# Reshaping a nanobody against a Mannheimia PTS IIB component

A phenylalanine just one residue in from the start of the chain, followed at once by another, gave this binding site a distinctive aromatic edge. The target was the glucose-like IIB component of a Mannheimia phosphotransferase system (PTS), and the binder was a 114-residue nanobody. Every structure and outcome here was computed from a model of the interface, and none was measured.

Target sequence: MFFTKHQVKQGGATHPLTKKENSMSNSLTDKALVVIAALGGKENIVDVYSCITRLRVEVKNTQIVEWDKIKSVGALGVVTSGSVIQSIFGSEAEHYRDEIKRILNI

Starting nanobody: QVQLVESGGGLVQAEGSLRLSCLVSGDPLNAVDMGWYRQAPGKQREFVARIDNYGSTTYADSVRGRFTISKDNSKKTLYLQMGSLQPEDTAVYYCRLLGIRNYWGQGTQVTVSS

Computed backbone of the complex, before any changes:
């Protein structure tokens, strides 16, 4: 593999991912990393919030967002409202919000 | 420090071919995929192709069937094989690495003459 997956930094916490912890949270963390990348990375992300069914992310530049990658991790749909990317994750929306904020330390 | 350096651009006749390279230096932690974007004069930067860590590829409709993205892990290099080039493919081509951080190369000029 060209790139090696590395330990995900926990926001505000000093505990590294353990083998057991990585196994238990790997799916959500891995998917959140894909969503962050698809949104253009930390530098493109202005704000992260959610409603009950949608992850809502304000971005600086919508032209570099990779829409199909967000759907590939399980979003039922992806829509925009101006600079806000709305990913329809259903009941998982708040989990994605929290995990993204943890990874980005925001 | 992560750096992306593109090469292989130049002047080529219509219907010709070029192979772009992007050398990655440093350790791009938590990288998810790499890709190519391009920007023609007076236009916004647009997506061309990407490849993920599992080898899955995606192409813009305008280049599908003509361009092939690939990578060589041992050389830490991303490639774009461009075939059947047309004047409309004239642009600066940028290598991009996507993850927690977003990295861009400085770009390489591709000019397709009629």

Numbering runs sequentially along each chain and follows no antibody scheme. At the start, the nanobody's CDR1 and framework surrounded the target's Phe2 and Phe3, its arginines paired with the target's Glu43, Glu66 and Asp68, and CDR3 lay near the target's Ala37 and Lys42. Each mutant was made from the incumbent, the best design so far, and compared with it. All mutations were in the nanobody.

## Tryptophan at 54, alanine at 98, valine at 100

Tryptophan went in place of Tyr54 in CDR2, which had touched the target's Met1. In CDR3, alanine replaced Leu98, which had met the target's Ala37 and Glu66, and valine replaced Ile100, which had met its Leu33 and Ile103.

The predicted effect on affinity was strongly beneficial, and all three mutations were carried forward. The pose shifted, and Trp54 settled against the target's Asp30. Ala98 made only glancing contacts, while Val100 retained a backbone hydrogen bond with the target's Lys42. Smaller CDR3 side chains may have let the nanobody reseat, though no single mutation could be credited.

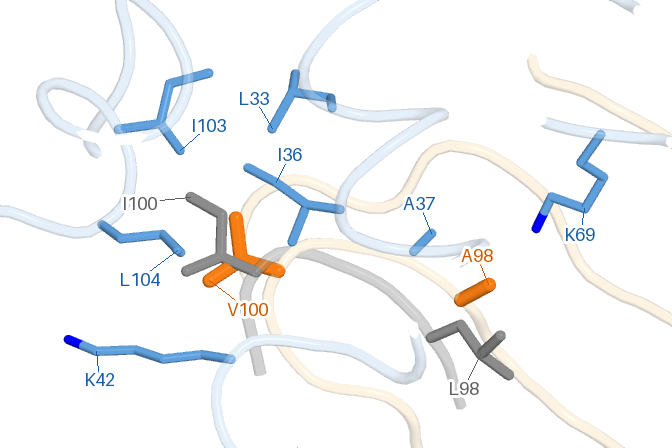
Valine at 100 and alanine at 98 near the target's Leu33, Ala37 and Lys42, with old side chains gray, new ones orange and target residues blue. Throughout, dashed lines are the polar contacts of just the one model drawn; only those that persist from model to model count as bonds in the text.

## Leucine at 28, alanine at 30, lysine at 101

In CDR1, leucine replaced Pro28, which had no steady contact, and alanine replaced Asn30, which lay against the target's Leu33. Lysine went in place of CDR3's Arg101, salt-bridged to the target's Glu43.

So altered, the nanobody was predicted to bind much less readily. Leu28 reached the target's Phe2 and Phe3, but Ala30 lost contact and Lys101 only grazed Glu43. The new greasy contact apparently could not repay those losses.

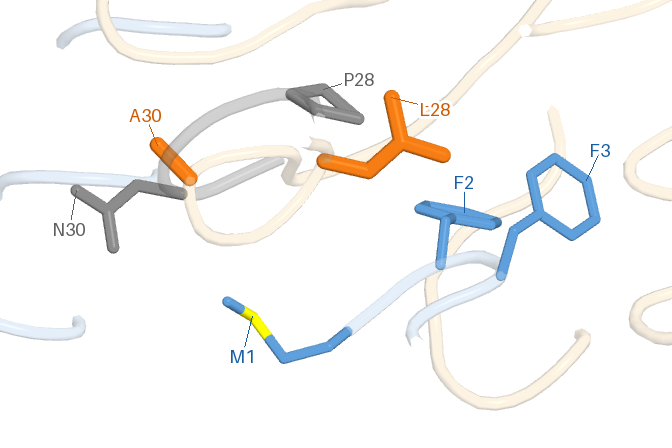
Leucine at 28 and alanine at 30 near the target's Met1, Phe2 and Phe3, with the old binder overlaid on the new pose.

## Asparagine at 33, histidine at 53

Asparagine went in place of CDR1's Asp33, salt-bridged to the target's Lys69, and histidine in place of CDR2's Asn53, which touched the target's Met1.

Carrying both, the nanobody formed a far weaker modelled interaction than the incumbent. Asn33 hydrogen-bonded to the target's Glu66, and His53 met its His6. Removing the charge at 33 may have been costly, even though the nanobody's Asp52 took over the bridge to Lys69.

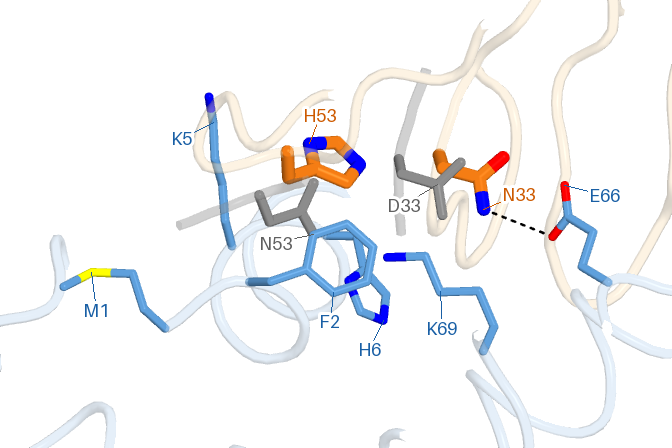
Histidine at 53 and asparagine at 33 with the target's Met1, His6, Glu66 and Lys69.

## Leucine at 96, proline at 97, isoleucine at 100

In CDR3, leucine replaced Arg96, salt-bridged to the target's Glu66. Proline replaced Leu97, which had no steady contact, and isoleucine replaced Val100, whose backbone bonded to the target's Lys42.

Against the target, these made for a much worse predicted binder, with no reliable pose. Leucine could not preserve the charge pair, and proline may have distorted the loop.

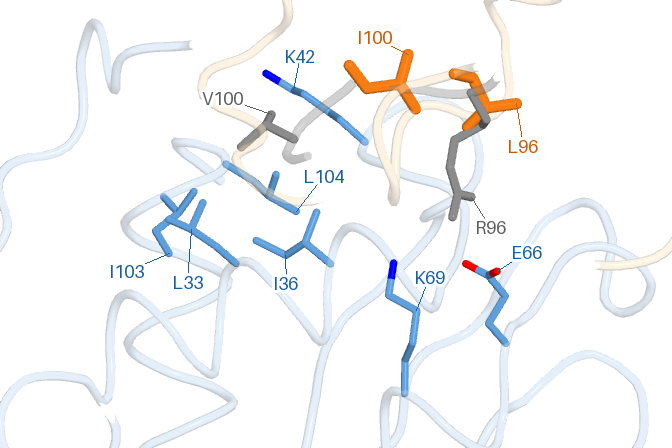
Isoleucine at 100 and leucine at 96, overlaid on the incumbent's pose near the target's Leu33, Lys42 and Glu66.

## Leucine at 30, threonine at 54

Leucine went in place of Asn30, beside the target's Leu33, and threonine in place of Trp54, which rested on the target's Asp30.

The expected effect on affinity was severely detrimental. Leu30 merely brushed Leu33, and Thr54 held no steady contact, probably because it lacked the reach and broad face of the indole ring.

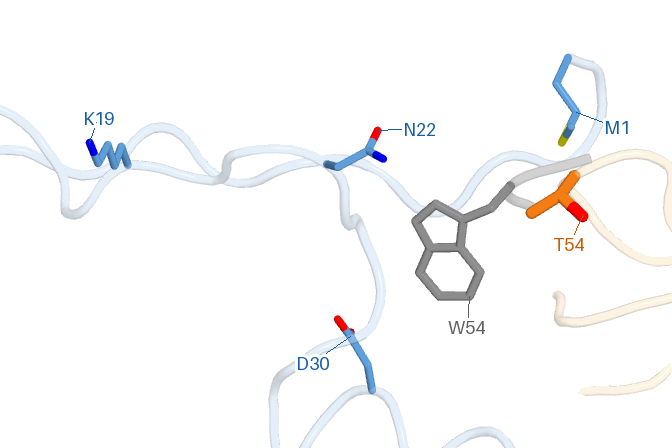
Threonine at 54 near the target's Met1, Lys19, Asn22 and Asp30.

## Asparagine at 99

Asparagine went in place of CDR3's Gly99, which lightly touched the target's Ile36, Ala37 and Gly41.

With this mutation alone, the nanobody was predicted to bind far less readily, and its placement became uncertain. There may have been no room for a side chain, or the loop may have needed a backbone shape that glycine adopts most easily.

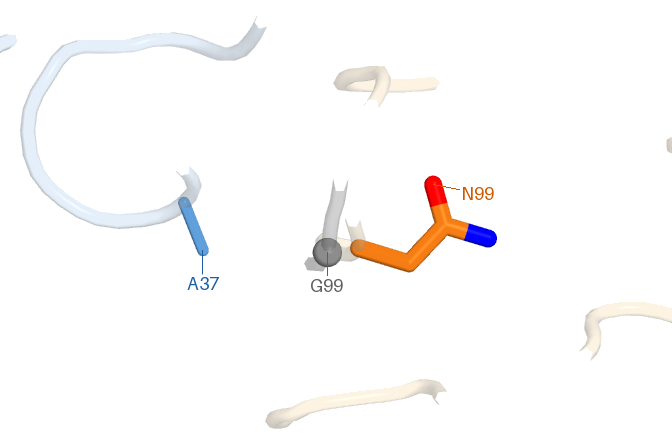
Asparagine at 99 beside the target's Ala37.

## Valine at 53, tyrosine at 54, glutamate at 102

Valine replaced Asn53 and tyrosine replaced Trp54, which touched the target's Met1 and Asp30, respectively. Glutamate replaced CDR3's Asn102, hydrogen-bonded to the backbone of the target's Gly40.

This mutant's computed interaction was much weaker than the incumbent's, and no dependable pose emerged. Glutamate may have been repelled by backbone carbonyls, but the two CDR2 mutations could equally have contributed.

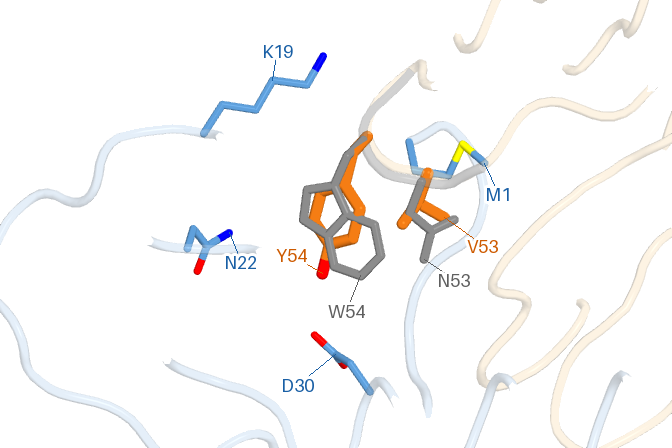
Tyrosine at 54 and valine at 53, overlaid on the incumbent's pose near the target's Met1 and Asp30.

## Glutamate at 52, threonine at 53

Glutamate went in place of CDR2's Asp52, which had no steady contact, and threonine in place of Asn53, next to the target's Met1.

The pair made for a far worse predicted binder. Yet Glu52 bridged to the target's Lys69, and Thr53 met its Phe3 and Thr4. The nanobody's Asp33 now sat near the target's like-charged Glu66, a possible penalty that only partly explained the result.

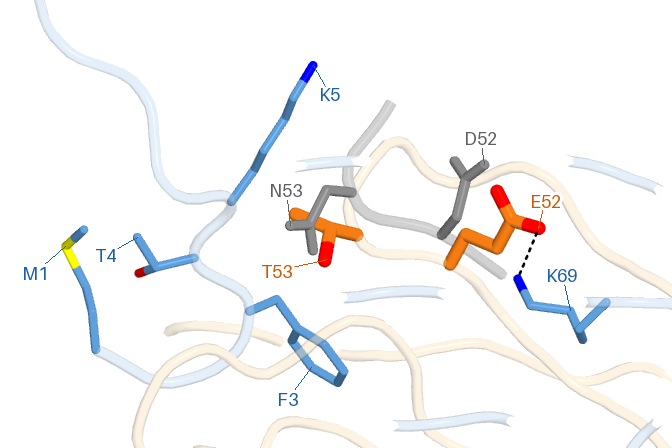
Threonine at 53 and glutamate at 52 with the target's Phe3, Thr4 and Lys69.

## Glutamate at 97, arginine at 102

Glutamate replaced Leu97, which lacked a steady contact, and arginine replaced Asn102, bonded to the backbone of the target's Gly40.

The modelled effect on affinity was heavily detrimental, and the complex could not be placed with confidence. Leu97 may have supported the loop from within, a role poorly suited to a charged residue.

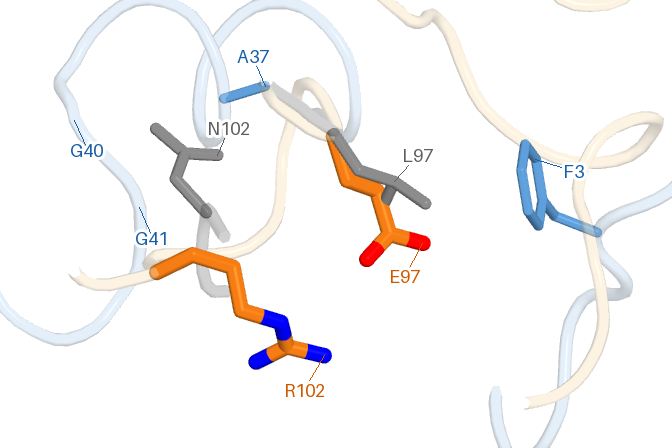
Arginine at 102 and glutamate at 97, overlaid on the incumbent's pose near the target's Phe3, Ala37 and Gly40.

## Arginine at 99, threonine at 101

Arginine went in place of Gly99, close to the target's Ala37, and threonine in place of Arg101, the partner of the target's Glu43.

The nanobody was now expected to bind much less readily and had no trustworthy pose. Crowding at 99 was a plausible cause, perhaps compounded by losing the salt bridge.

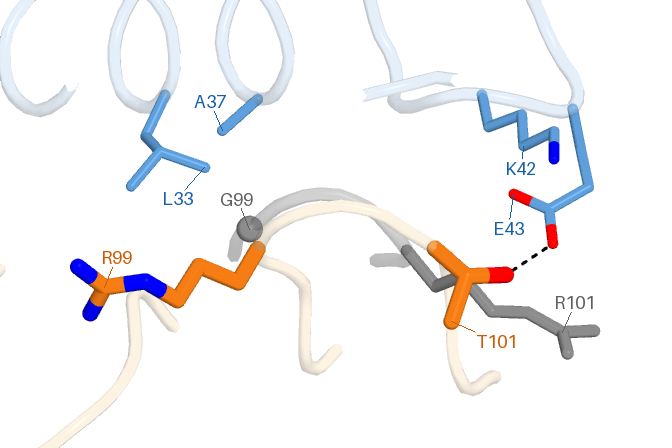
Arginine at 99 and threonine at 101 near the target's Ala37, Lys42 and Glu43.

## Isoleucine at 32, leucine at 53, tyrosine at 54

Isoleucine replaced CDR1's Val32, which lay against the target's Leu33 and Val34. Leucine replaced Asn53 and tyrosine replaced Trp54, neighbors of the target's Met1 and Asp30.

Carrying these, the nanobody formed a far weaker predicted interaction than the incumbent. The pose shifted: Ile32 added the target's Ala37, Leu53 met its Phe3 and Lys5, and Tyr54 hydrogen-bonded to Lys5. Losing the Asp30 contact and bringing the nanobody's Asp33 near the target's Glu66 may have outweighed these gains.

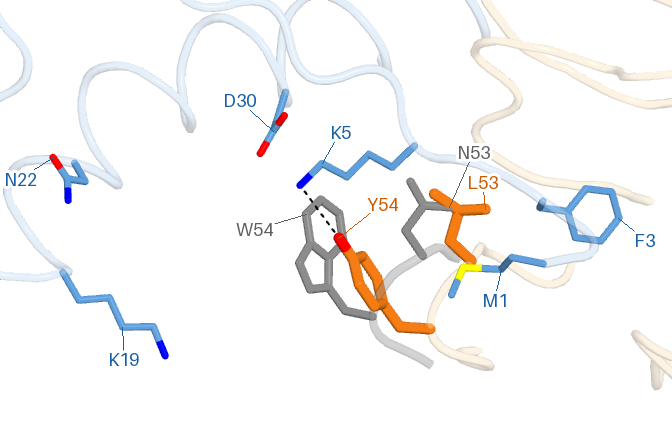
Tyrosine at 54 and leucine at 53 with the target's Phe3, Lys5 and Asp30.

## Phenylalanine at 29

Phenylalanine went in place of CDR1's Leu29, which had no steady target contact.

This made for a much worse computed binder. Phe29 found no partner either, and the nanobody's Lys71 lost contact with the target's Phe2. The ring may have disturbed CDR1, but the contacts did not explain so large a drop.

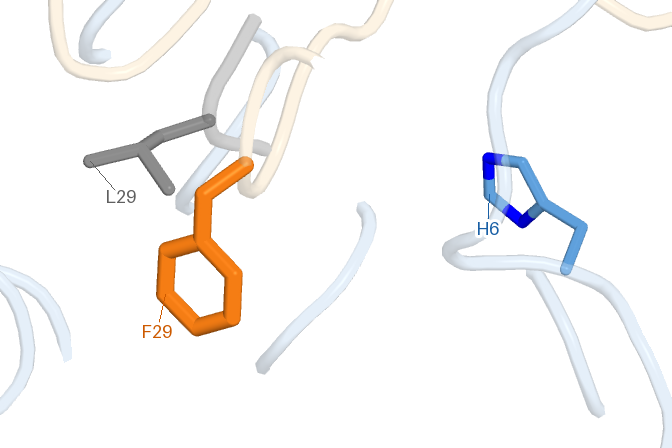
Phenylalanine at 29 with the target's His6.

## Isoleucine at 102

Isoleucine went in place of Asn102, which hydrogen-bonded to the backbone of the target's Gly40.

The predicted effect on affinity was beneficial, and this mutant became the incumbent. Ile102 lay across the target's Gly40 and Gly41. Glycines leave their backbone exposed, and covering that surface was apparently worth more than the hydrogen bond.

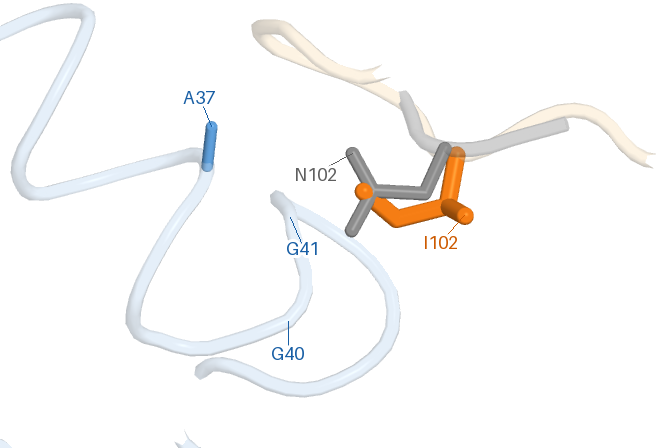
Isoleucine at 102 beside the target's Ala37, Gly40 and Gly41.

## Alanine at 53, lysine at 54, tyrosine at 99

Alanine replaced Asn53, now only brushing the target's Met1 and Phe2. Lysine replaced Trp54, which now covered the target's Ser23, Met24, Asp30 and Val34 and bonded to Ser23's backbone. Tyrosine replaced Gly99, near the target's Ala37.

The resulting nanobody was predicted to bind far less readily, without a credible pose. It had probably lost a broad anchor at 54 while gaining unwelcome bulk at 99.

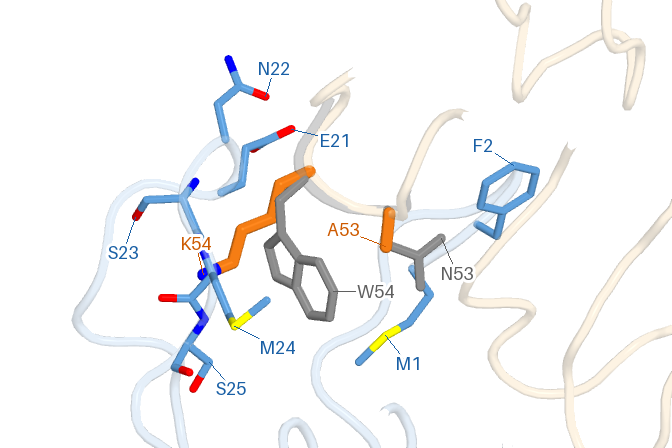
Lysine at 54 and alanine at 53, overlaid on the incumbent's pose near the target's Met1, Phe2, Ser23 and Met24.

## Threonine at 28, histidine at 101

Threonine went in place of Pro28, still without a steady contact, and histidine in place of Arg101, salt-bridged to the target's Glu43.

Carrying both, the nanobody formed a stronger modelled interaction than the incumbent and succeeded it. Thr28 skimmed the target's first three residues. His101 hydrogen-bonded to Glu43 and rested against both it and the target's Lys42. A compact ring may have suited these oppositely charged neighbors, though neither mutation was tested alone.

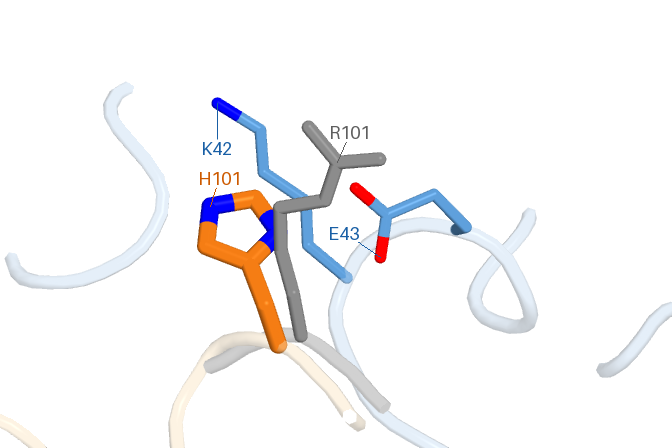
Histidine at 101 with the target's Lys42 and Glu43.

## Proline at 52, leucine at 54, proline at 99

Prolines replaced Asp52 and Gly99, which grazed the target's Phe2 and Ala37, respectively. Leucine replaced Trp54, seated on the target's patch around Met24.

These made for a far worse predicted binder with no settled pose. The prolines may have strained both loops, and leucine offered less surface than tryptophan.

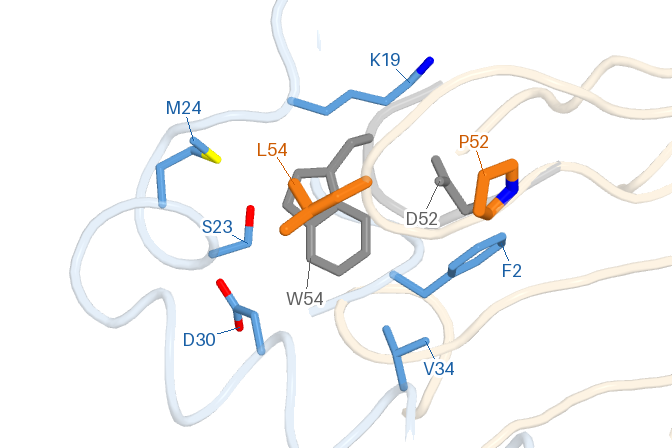
Leucine at 54 and proline at 52, overlaid on the incumbent's pose near the target's Phe2, Met24, Asp30 and Val34.

## Tyrosine at 55, isoleucine at 99

Tyrosine went in place of CDR2's Gly55, which had no steady contact, and isoleucine in place of Gly99, close to the target's Ile36, Ala37 and Gly41.

The expected effect on affinity was sharply detrimental, and the pose was again unreliable. Position 99 was the likelier cause, since a mutation there had sufficed on its own.

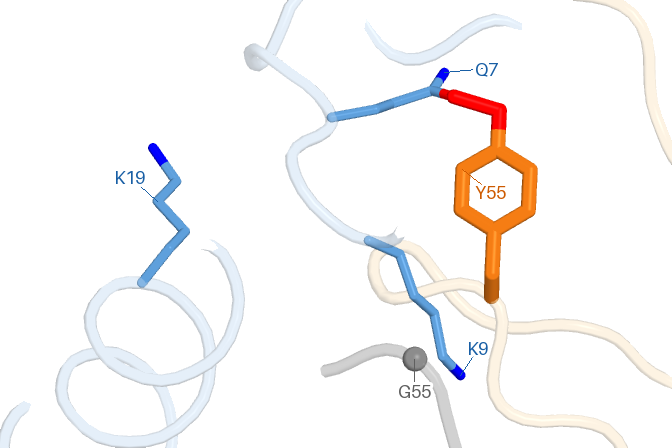
Tyrosine at 55 near the target's Gln7, Lys9 and Lys19.

## Valine at 31, leucine at 99, histidine at 102

Valine replaced CDR1's Ala31, which touched the target's Phe2. Leucine replaced Gly99, near the target's Ala37, and histidine replaced Ile102, which lay on the target's Gly40.

So changed, the nanobody was predicted to bind much less readily. His102 hydrogen-bonded to the target's backbone at Ala37, Gly40 and Gly41, while Val31 and Leu99 made only faint contacts. The pose shifted, perhaps to accommodate leucine, and Trp54 lost the target's Asp30 and Val34.

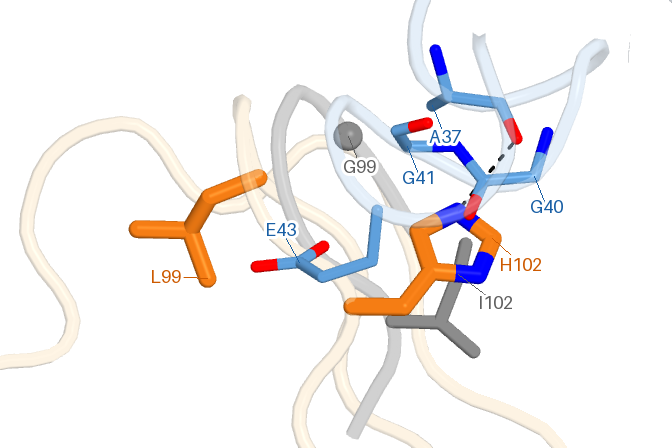
Histidine at 102 and leucine at 99 with the target's Ala37, Gly40, Gly41 and Glu43.

## The resulting design

The best design carried Thr28, Trp54, Ala98, Val100, His101 and Ile102. It had a confidently modelled interface and was predicted to bind far better than the starting nanobody.

Final sequence: QVQLVESGGGLVQAEGSLRLSCLVSGDTLNAVDMGWYRQAPGKQREFVARIDNWGSTTYADSVRGRFTISKDNSKKTLYLQMGSLQPEDTAVYYCRLAGVHIYWGQGTQVTVSS

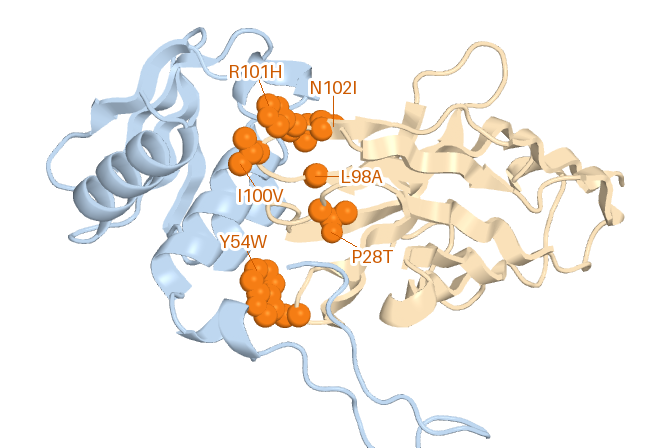
The whole final complex, with the target pale blue, the nanobody pale orange and side chains that differ from the start as orange spheres.

## What this target wanted from a binder

The predictions favored a large aromatic at nanobody position 54, where tryptophan covered the target's Ser23, Met24, Asp30 and Val34. Every replacement fared badly, though always alongside other mutations. The target's Phe2 and Phe3 were enclosed by CDR1 and framework residues, including Ala31, Met34 and Lys71, while the nanobody's Asn30 and Val32 covered the target's Leu33.

Complementary charges held another part of the modelled site. The nanobody's Arg50 and Arg96 paired with the target's Glu66, Arg50 also with its Asp68, and the nanobody's Asp33 with its Lys69.

In CDR3, the predictions favored small residues at 98 and 100, a backbone bond from 100 to the target's Lys42, histidine at 101 beside its Glu43, and isoleucine at 102 over its Gly40. Of the gains, only isoleucine's was isolated. The clearest things to avoid were any side chain at 99 and phenylalanine at 29, followed by new contacts that came at the expense of the tryptophan's seat or the existing charge pairs.